# A nanobody against a DUF2442 domain-containing protein

The target was a DUF2442 domain-containing protein from Sphingobacteriales, or possibly one domain of it: MALFTSRKQQKDIKVTFNNGLLHVEADGKTTAYPLDWYPALQNATEEERADWTLTTTGIRFNKLDVDFLL

The starting binder was a nanobody (VHH): DVQLVESGGGLVQPGGSLRLSCAASGRTASTYNLGWFRQAPGKEREFVVAISPGGSTRDAVSLEGRFTISRDNAKNTVYLQINSLRPEDTAVYYCASISRKRYGPYIDEDSADYWGQGTLVTVSS

Here is the predicted structure of the unmutated complex.
């Protein structure tokens, strides 16, 4: 892993599902959201979880028809 | 498809306590985050507290821990325990089901799909 990947963070939003948590990384900051509160995401397949796009208000999981506001 | 019926409202003295109940029914009721809103006279309906089927809770920052929610999944019922009641807690308290299609950092009136009829809590000296 290169030590100089920090500029990637300014253009990249990273979405990761791990240990019952949704992690959203933006601008070098990661926020963890407990999936127990978000049943549509908790019960989603890996394909459904991976199929997301940025919106003006946050993240849309396209196959799930779910908006996650940030 | 979700029906919510509140009970337990009434007249209480400042410093007292009250327990509200919300009986949920309908085929999908057990899958919803359920919660409470309140509307004081002349004000907009505001979020109070909610609980997931798994027991995770979220509450409004300004409530100072005086409001405790619990859930009995076998009875499909949520309870709101209100302690150290103050006159400003006077409001109609509504049970609501939180949307499963729109998630956000804040829960407001637009976050709810289904509503109960409301139960009045009056705190008077």
């Amino acid at each position: 892993m290169a030590l100089f990947t920090s500029r990637k963070q300014q253009k990249d939003i990273k979405v990761t599902f791990n240990n019952g948590l949704l992690h959203v990384e933006a601008d070098g900051k990661t926020t963890a959201y407990p999936l127990d509160w978000y049943p549509a995401l908790q019960n989603a397949t890996e394909e459904e979880r991976a199929d997301w796009t940025l919106t003006t208000t946050g993240i849309r999981f396209n196959k799930l028809d779910v908006d996650f506001l940030l | 498809d979700v029906q919510l019926v509140e009970s337990g409202g009434g007249l209480v003295q400042p410093g007292g306590s009250l327990r509200l109940s919300c009986a949920a029914s309908g085929r999908t009721a057990s899958t919803y985050n359920l919660g409470w809103f309140r509307q004081a006279p002349g004000k907009e309906r505001e979020f109070v507290v909610a609980i997931s089927p798994g027991g995770s809770t979220r509450d409004a920052v300004s409530l100072e821990g005086r409001f405790t929610i619990s859930r009995d999944n076998a009875k499909n019922t949520v309870y709101l325990q209100i302690n150290s009641l103050r006159p400003e807690d006077t409001a109609v308290y509504y049970c609501a089901s939180i949307s499963r299609k729109r998630y956000g950092p804040y829960i407001d009136e637009d976050s709810a799909d289904y509503w109960g009829q409301g139960t009045l809590v009056t705190v008077s000296s």

Residues are numbered sequentially along each chain, not by an antibody scheme. All structures and binding effects described here were computed, and none was measured.

The site had two adjoining parts: a largely helical stretch of the target from D36 to N43, and a strand from D65 to L69. On the helical side, binder N33, A50, S52, R58 and I107 surrounded target W37, while binder S52 and S56 hydrogen-bonded to target D36. The nanobody's third binding loop, CDR3, ran along the strand, where its K101 formed a salt bridge with target D65 and its R102 rested against target L69. Binder Y103 reached both parts.

Each mutant was compared with the baseline, the best design up to that point.

## Between the helix and the strand

The first mutant combined S to E at position 52 with R to L at position 102, and was predicted to bind far worse. In the baseline, binder S52 hydrogen-bonded to target D36, and binder R102 lay against target L69. The mutant could not be placed reliably, so its contacts were unknown. A glutamate beside an aspartate could have caused repulsion, but the two replacements were not tested separately.

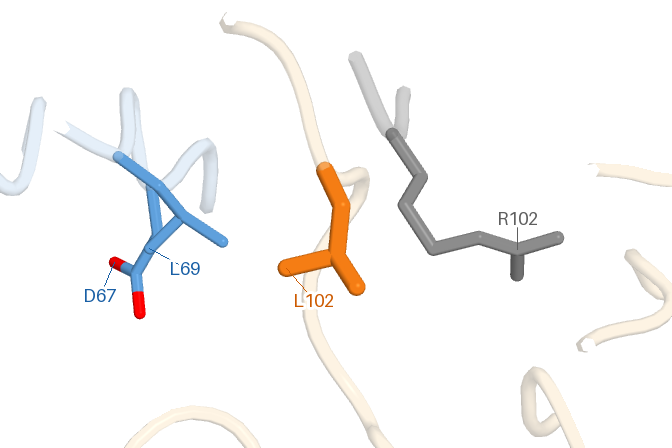
R to L at binder position 102 near target D67 and L69, with the old side chain in gray, the new one in orange and target residues in blue. Dashes in these pictures mark polar contacts in a single prediction; the text goes by what most predictions agree on, which may be fewer bonds.

Y to T at position 103, with P to L at position 105, was predicted to destabilize the complex. Binder Y103 had nestled among target Y38, P39, A40, L41, V66 and F68, whereas binder P105 only grazed target L69. No dependable structure emerged, though threonine seemed too short to fill the space left by the ring. The starting design remained the baseline.

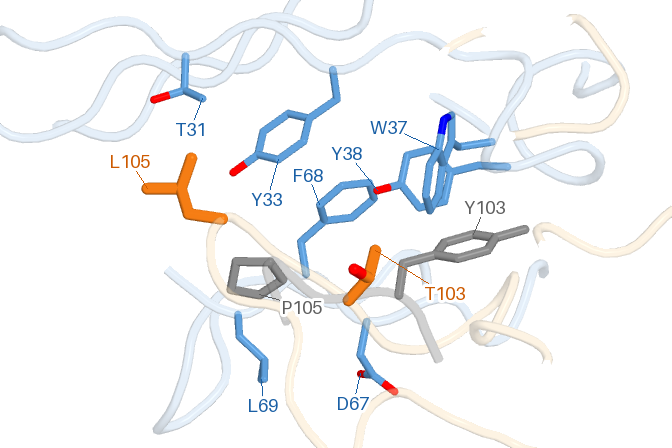
Y to T at binder position 103 and P to L at position 105, with target residues including W37, Y38, F68 and L69.

A mutant with N to R at position 33 and R to Q at position 100 was predicted to bind far better. In CDR1, N33 had touched target W37 and hydrogen-bonded to its backbone. Arginine gave up that bond but lay against both W37 and P39. In CDR3, R100 had only brushed target A40 and V66, whereas glutamine settled against target P39.

Nearby, binder P53 also met target P39, and binder S52 gained a hydrogen bond to the backbone of target D36, while binder A50 lost its packing against target W37. Fuller burial of the nonpolar ring of P39 plausibly contributed, although neither replacement could be credited alone. Both entered the baseline.

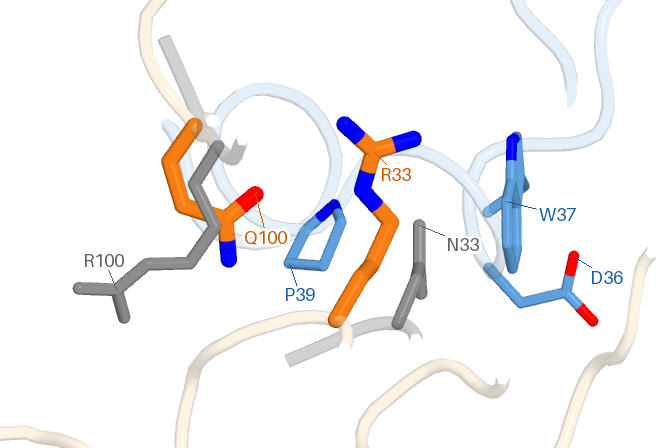
N to R at binder position 33 and R to Q at position 100, with target D36, W37 and P39.

Pairing R to T at position 33 with G to V at position 104 was predicted to destabilize the complex severely. Binder R33 had spanned target W37 and P39, while binder G104 had scarcely met target L69. The new binding geometry was uncertain. Threonine may have lacked the reach of arginine, and valine may have restricted a bend that glycine allowed.

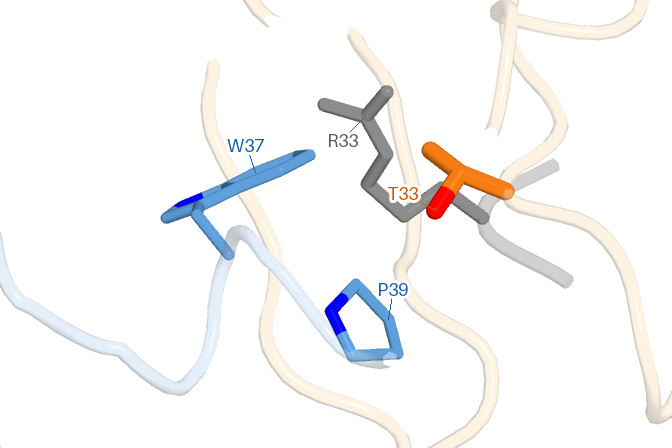
R to T at binder position 33, beside target W37 and P39.

## CDR3 along the target strand

R to K at position 102 and Y to H at position 103 gave a mutant predicted to bind much worse. Binder K102 only skimmed target D67 and L69, where arginine had packed against L69. Binder H103 kept the backbone hydrogen bonds to target D67 and L69, but lost contact with target P39 and L41 and the hydrogen bond to the A40 backbone. This suggested that backbone pairing was not enough without side chains that filled the site.

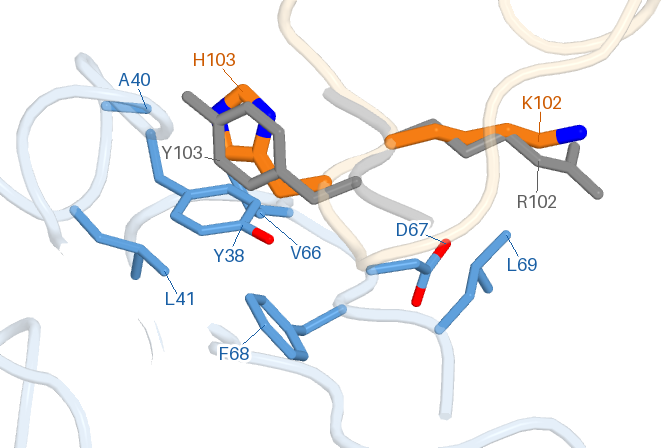
R to K at binder position 102 and Y to H at position 103, with target Y38, A40, L41 and V66 to L69.

With K to Y at position 101 and R to W at position 102, the nanobody was predicted to bind worse. Binder Y101 preserved the backbone hydrogen bond to target D67, but lost the packing and salt bridge that lysine had made with target D65. Binder W102 still covered target L69, and binder A50 regained target W37. The missing charge pair was a likely cost, since a neutral ring cannot balance an aspartate.

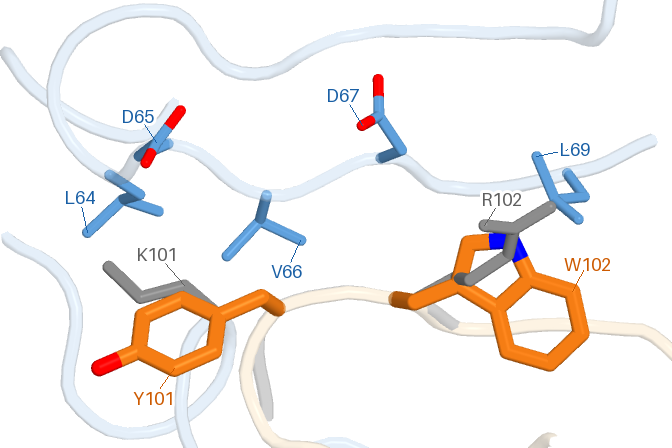
K to Y at binder position 101 and R to W at position 102, with target L64 to D67 and L69.

Q to L at position 100, together with K to L at position 101, was predicted to destabilize the complex greatly. Binder L100 met target Y38 instead of P39. Binder L101 made no lasting contact, forfeiting both the salt bridge to target D65 and the backbone bond to D67.

CDR2 contacts shifted too. Among the changes, binder G54 and S56 gained hydrogen bonds to target D36 and W37 respectively, while binder P53 left target P39 and binder S52 lost its bond to the D36 backbone. The new contacts apparently did not repay the losses.

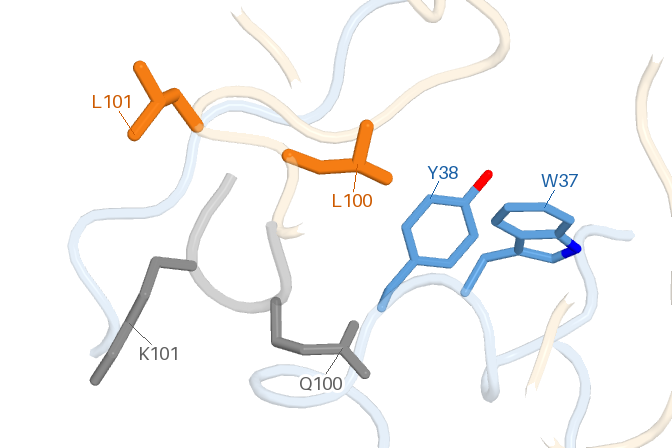
Q to L at binder position 100 and K to L at position 101 near target W37 and Y38, with the old binder laid onto the new pose.

## CDR2 and CDR3 across the site

The replacements A to R at position 50 and Y to R at position 103 were predicted to make binding far worse. Binder A50 had sat at the fringe of target W37, and binder Y103 in the largely nonpolar pocket between helix and strand. No trustworthy arrangement was found for the mutant. Burying a charge in that pocket could have been costly, as could crowding at position 50.

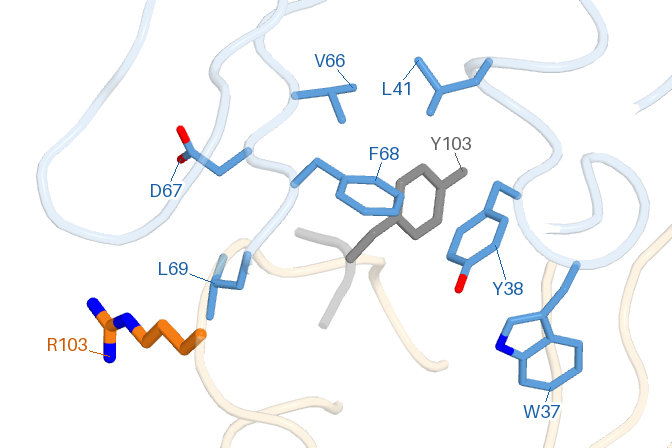
Y to R at binder position 103, with the mutant laid onto the earlier design's pose beside target W37, Y38, L41 and V66 to L69.

For S to L at position 56 with Y to W at position 103, the prediction was a much less stable complex. Binder S56 had touched target D36, and binder Y103 had combined ring packing with a hydrogen bond to the backbone of target A40. The new contacts could not be established. Tryptophan, bulkier and without a hydroxyl, may have fitted poorly, and leucine offered no polar partner for the aspartate.

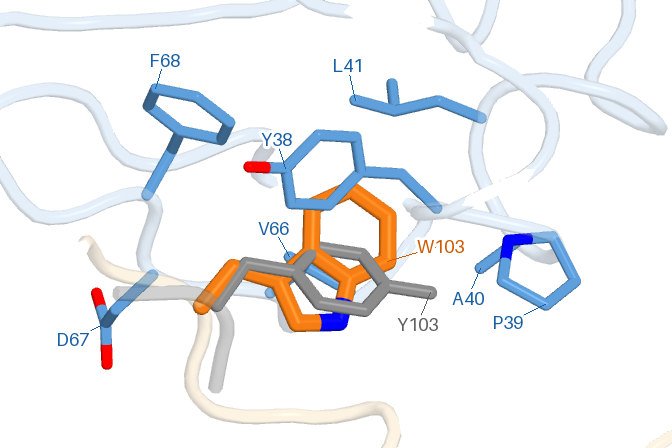
Y to W at binder position 103, among target Y38 to L41 and V66 to F68.

A mutant carrying R to Y at position 58 and P to L at position 105 was predicted to bind far worse. In this baseline, binder R58 leaned on target W37 and binder P105 on target L69. The mutant's position on the target was unresolved. Proline may have helped shape CDR3, as both mutants lacking it fared badly, but each carried a second replacement.

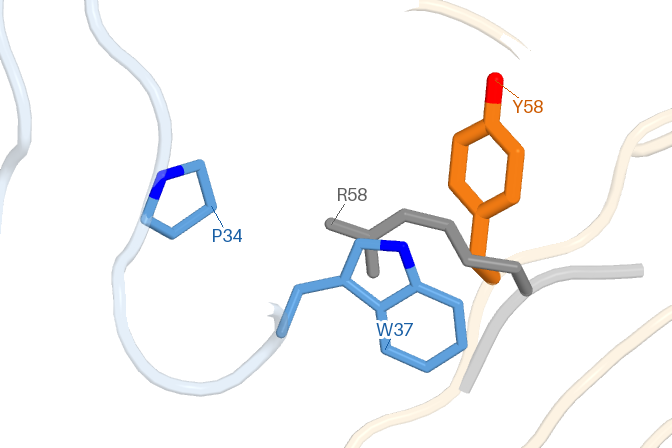
R to Y at binder position 58, beside target P34 and W37.

Combining T to I at position 57 with R to G at position 102 was predicted to destabilize the complex strongly. Binder position 57 lost only a marginal contact with target W37, against which binder S56 now packed. Binder G102 had no side chain to cover target L69 and merely grazed D67. Lost packing and a floppier CDR3 were both reasonable explanations.

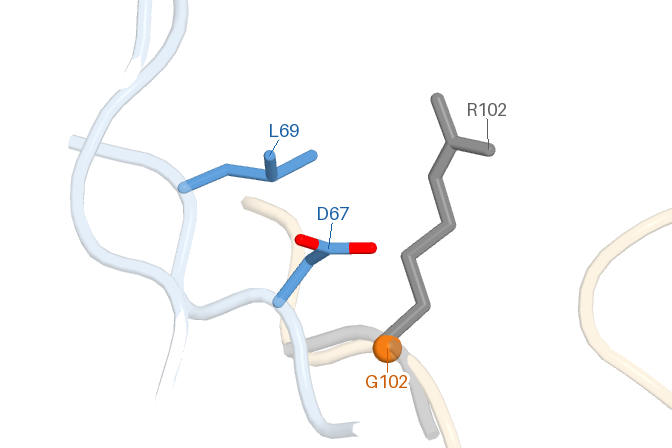
R to G at binder position 102, near target D67 and L69.

## Around target D36 and W37

G to F at position 54, with S to R at position 56, was predicted to stabilize the complex. Binder G54 had made no persistent contact, whereas phenylalanine lay across target D36, P39 and Q42. Binder S56 had touched only target D36, whereas arginine formed a salt bridge with it and also reached target P34 and W37. The longer side chains seemed to add both buried surface and charge pairing. Both replacements joined R33 and Q100 in the baseline.

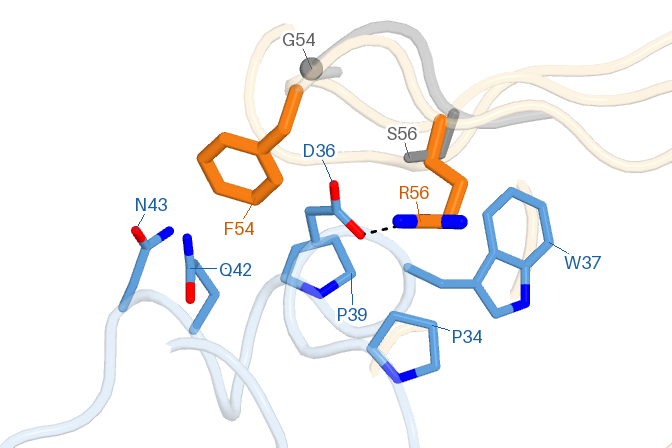
G to F at binder position 54 and S to R at position 56, with target P34, D36, W37, P39, Q42 and N43.

With R to V at position 33 and G to E at position 104, predicted binding became far worse. Binder R33 had covered target W37 and P39, and binder G104 had lain at the edge of target L69. The mutant yielded no credible binding geometry. As with the earlier threonine and valine pair, the cause could have been a shorter side chain at position 33, the loss of glycine, or both.

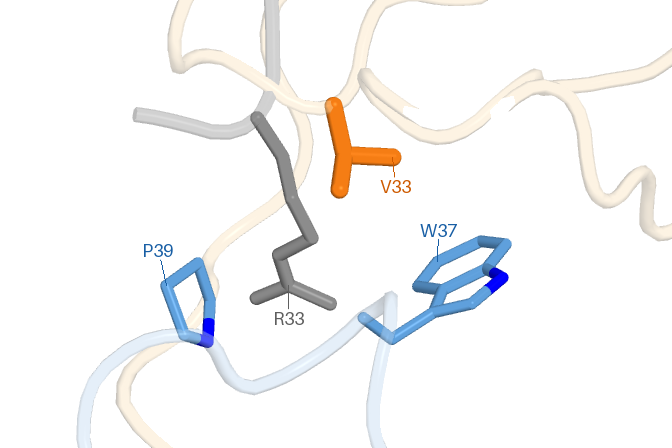
R to V at binder position 33, beside target W37 and P39.

S to A at position 52 and F to Q at position 54 left predicted binding essentially unchanged. Binder A52 still met target W37 but lost serine's hydrogen bond to the D36 backbone. Binder Q54 stayed against target D36 and exchanged packing on target P39 and Q42 for a hydrogen bond to Q42. Either both positions were tolerant or the effects offset each other. Neither replacement was kept.

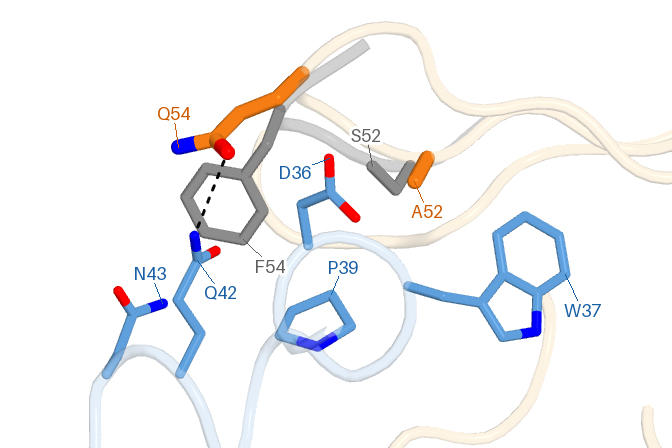
S to A at binder position 52 and F to Q at position 54, with target D36, W37, P39, Q42 and N43.

The mutant with T to I at position 57 and R to K at position 58 was predicted to bind about as well as the baseline, which was retained. Binder I57 lost threonine's faint contact with target W37, while binder K58 lay against that residue as arginine had. Lysine's similarly long, positive side chain appeared to serve. The tolerance of I57 here also pointed to G102 as the likelier problem in their earlier pairing.

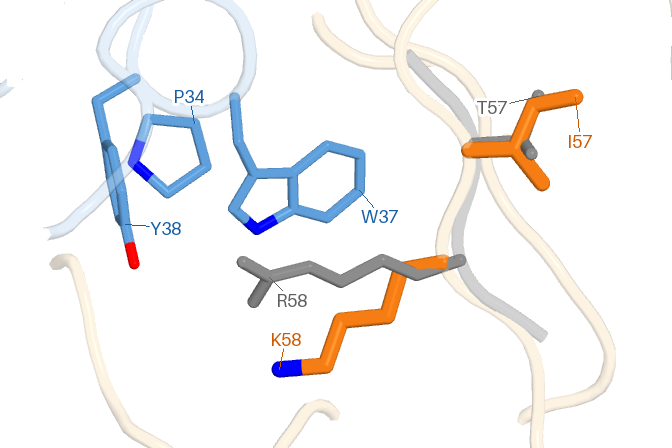
T to I at binder position 57 and R to K at position 58, with target P34, W37 and Y38.

I to A at position 51, alongside S to T at position 99, was predicted to stabilize the complex. Before and after, binder position 51 only brushed target W37, and position 99 had no sustained contact. Binder Q100 regained packing against target P39, a contact seen in an earlier baseline. The replaced residues' own contacts did not explain the gain, although an indirect adjustment of the loops was possible. Both replacements were kept.

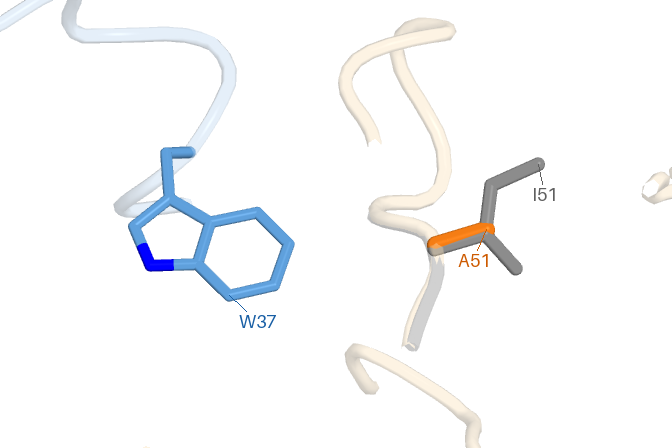
I to A at binder position 51, near target W37.

## The interface as a whole

The best design carried R33, A51, F54, R56, T99 and Q100. It was predicted to bind far better than the starting nanobody, through a confidently modelled interface.

Its sequence was: DVQLVESGGGLVQPGGSLRLSCAASGRTASTYRLGWFRQAPGKEREFVVAASPFGRTRDAVSLEGRFTISRDNAKNTVYLQINSLRPEDTAVYYCASITQKRYGPYIDEDSADYWGQGTLVTVSS

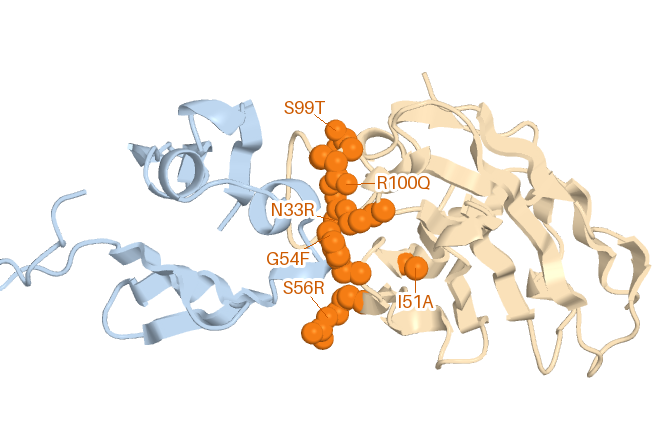
The whole final complex, with the target in pale blue, the binder in pale orange and the side chains that differ from the start as orange spheres.

Along the target strand, the predictions favored a CDR3 that paired backbone to backbone with D67 and L69. They preferred lysine at binder position 101 opposite target D65, a long side chain such as arginine at 102 over target L69, and tyrosine at 103 to fill the pocket and hydrogen-bond to target A40.

On the helical side, they favored broad coverage of target W37 and P39, supplied by binder R33, P53, Q100 and I107, with arginine or lysine at position 58. Target D36 was best matched by arginine at binder position 56, with phenylalanine at 54, or glutamine there alongside A52. Alanine at 51 and threonine at 99 were favored as a pair, for unclear reasons.

Because replacements came in pairs, the warnings about single positions remained inferences. The predictions disfavored mutants that replaced binder Y103, removed the charge at 101, put short branched residues at 33, placed an acid at 52, or gave up G104 or P105.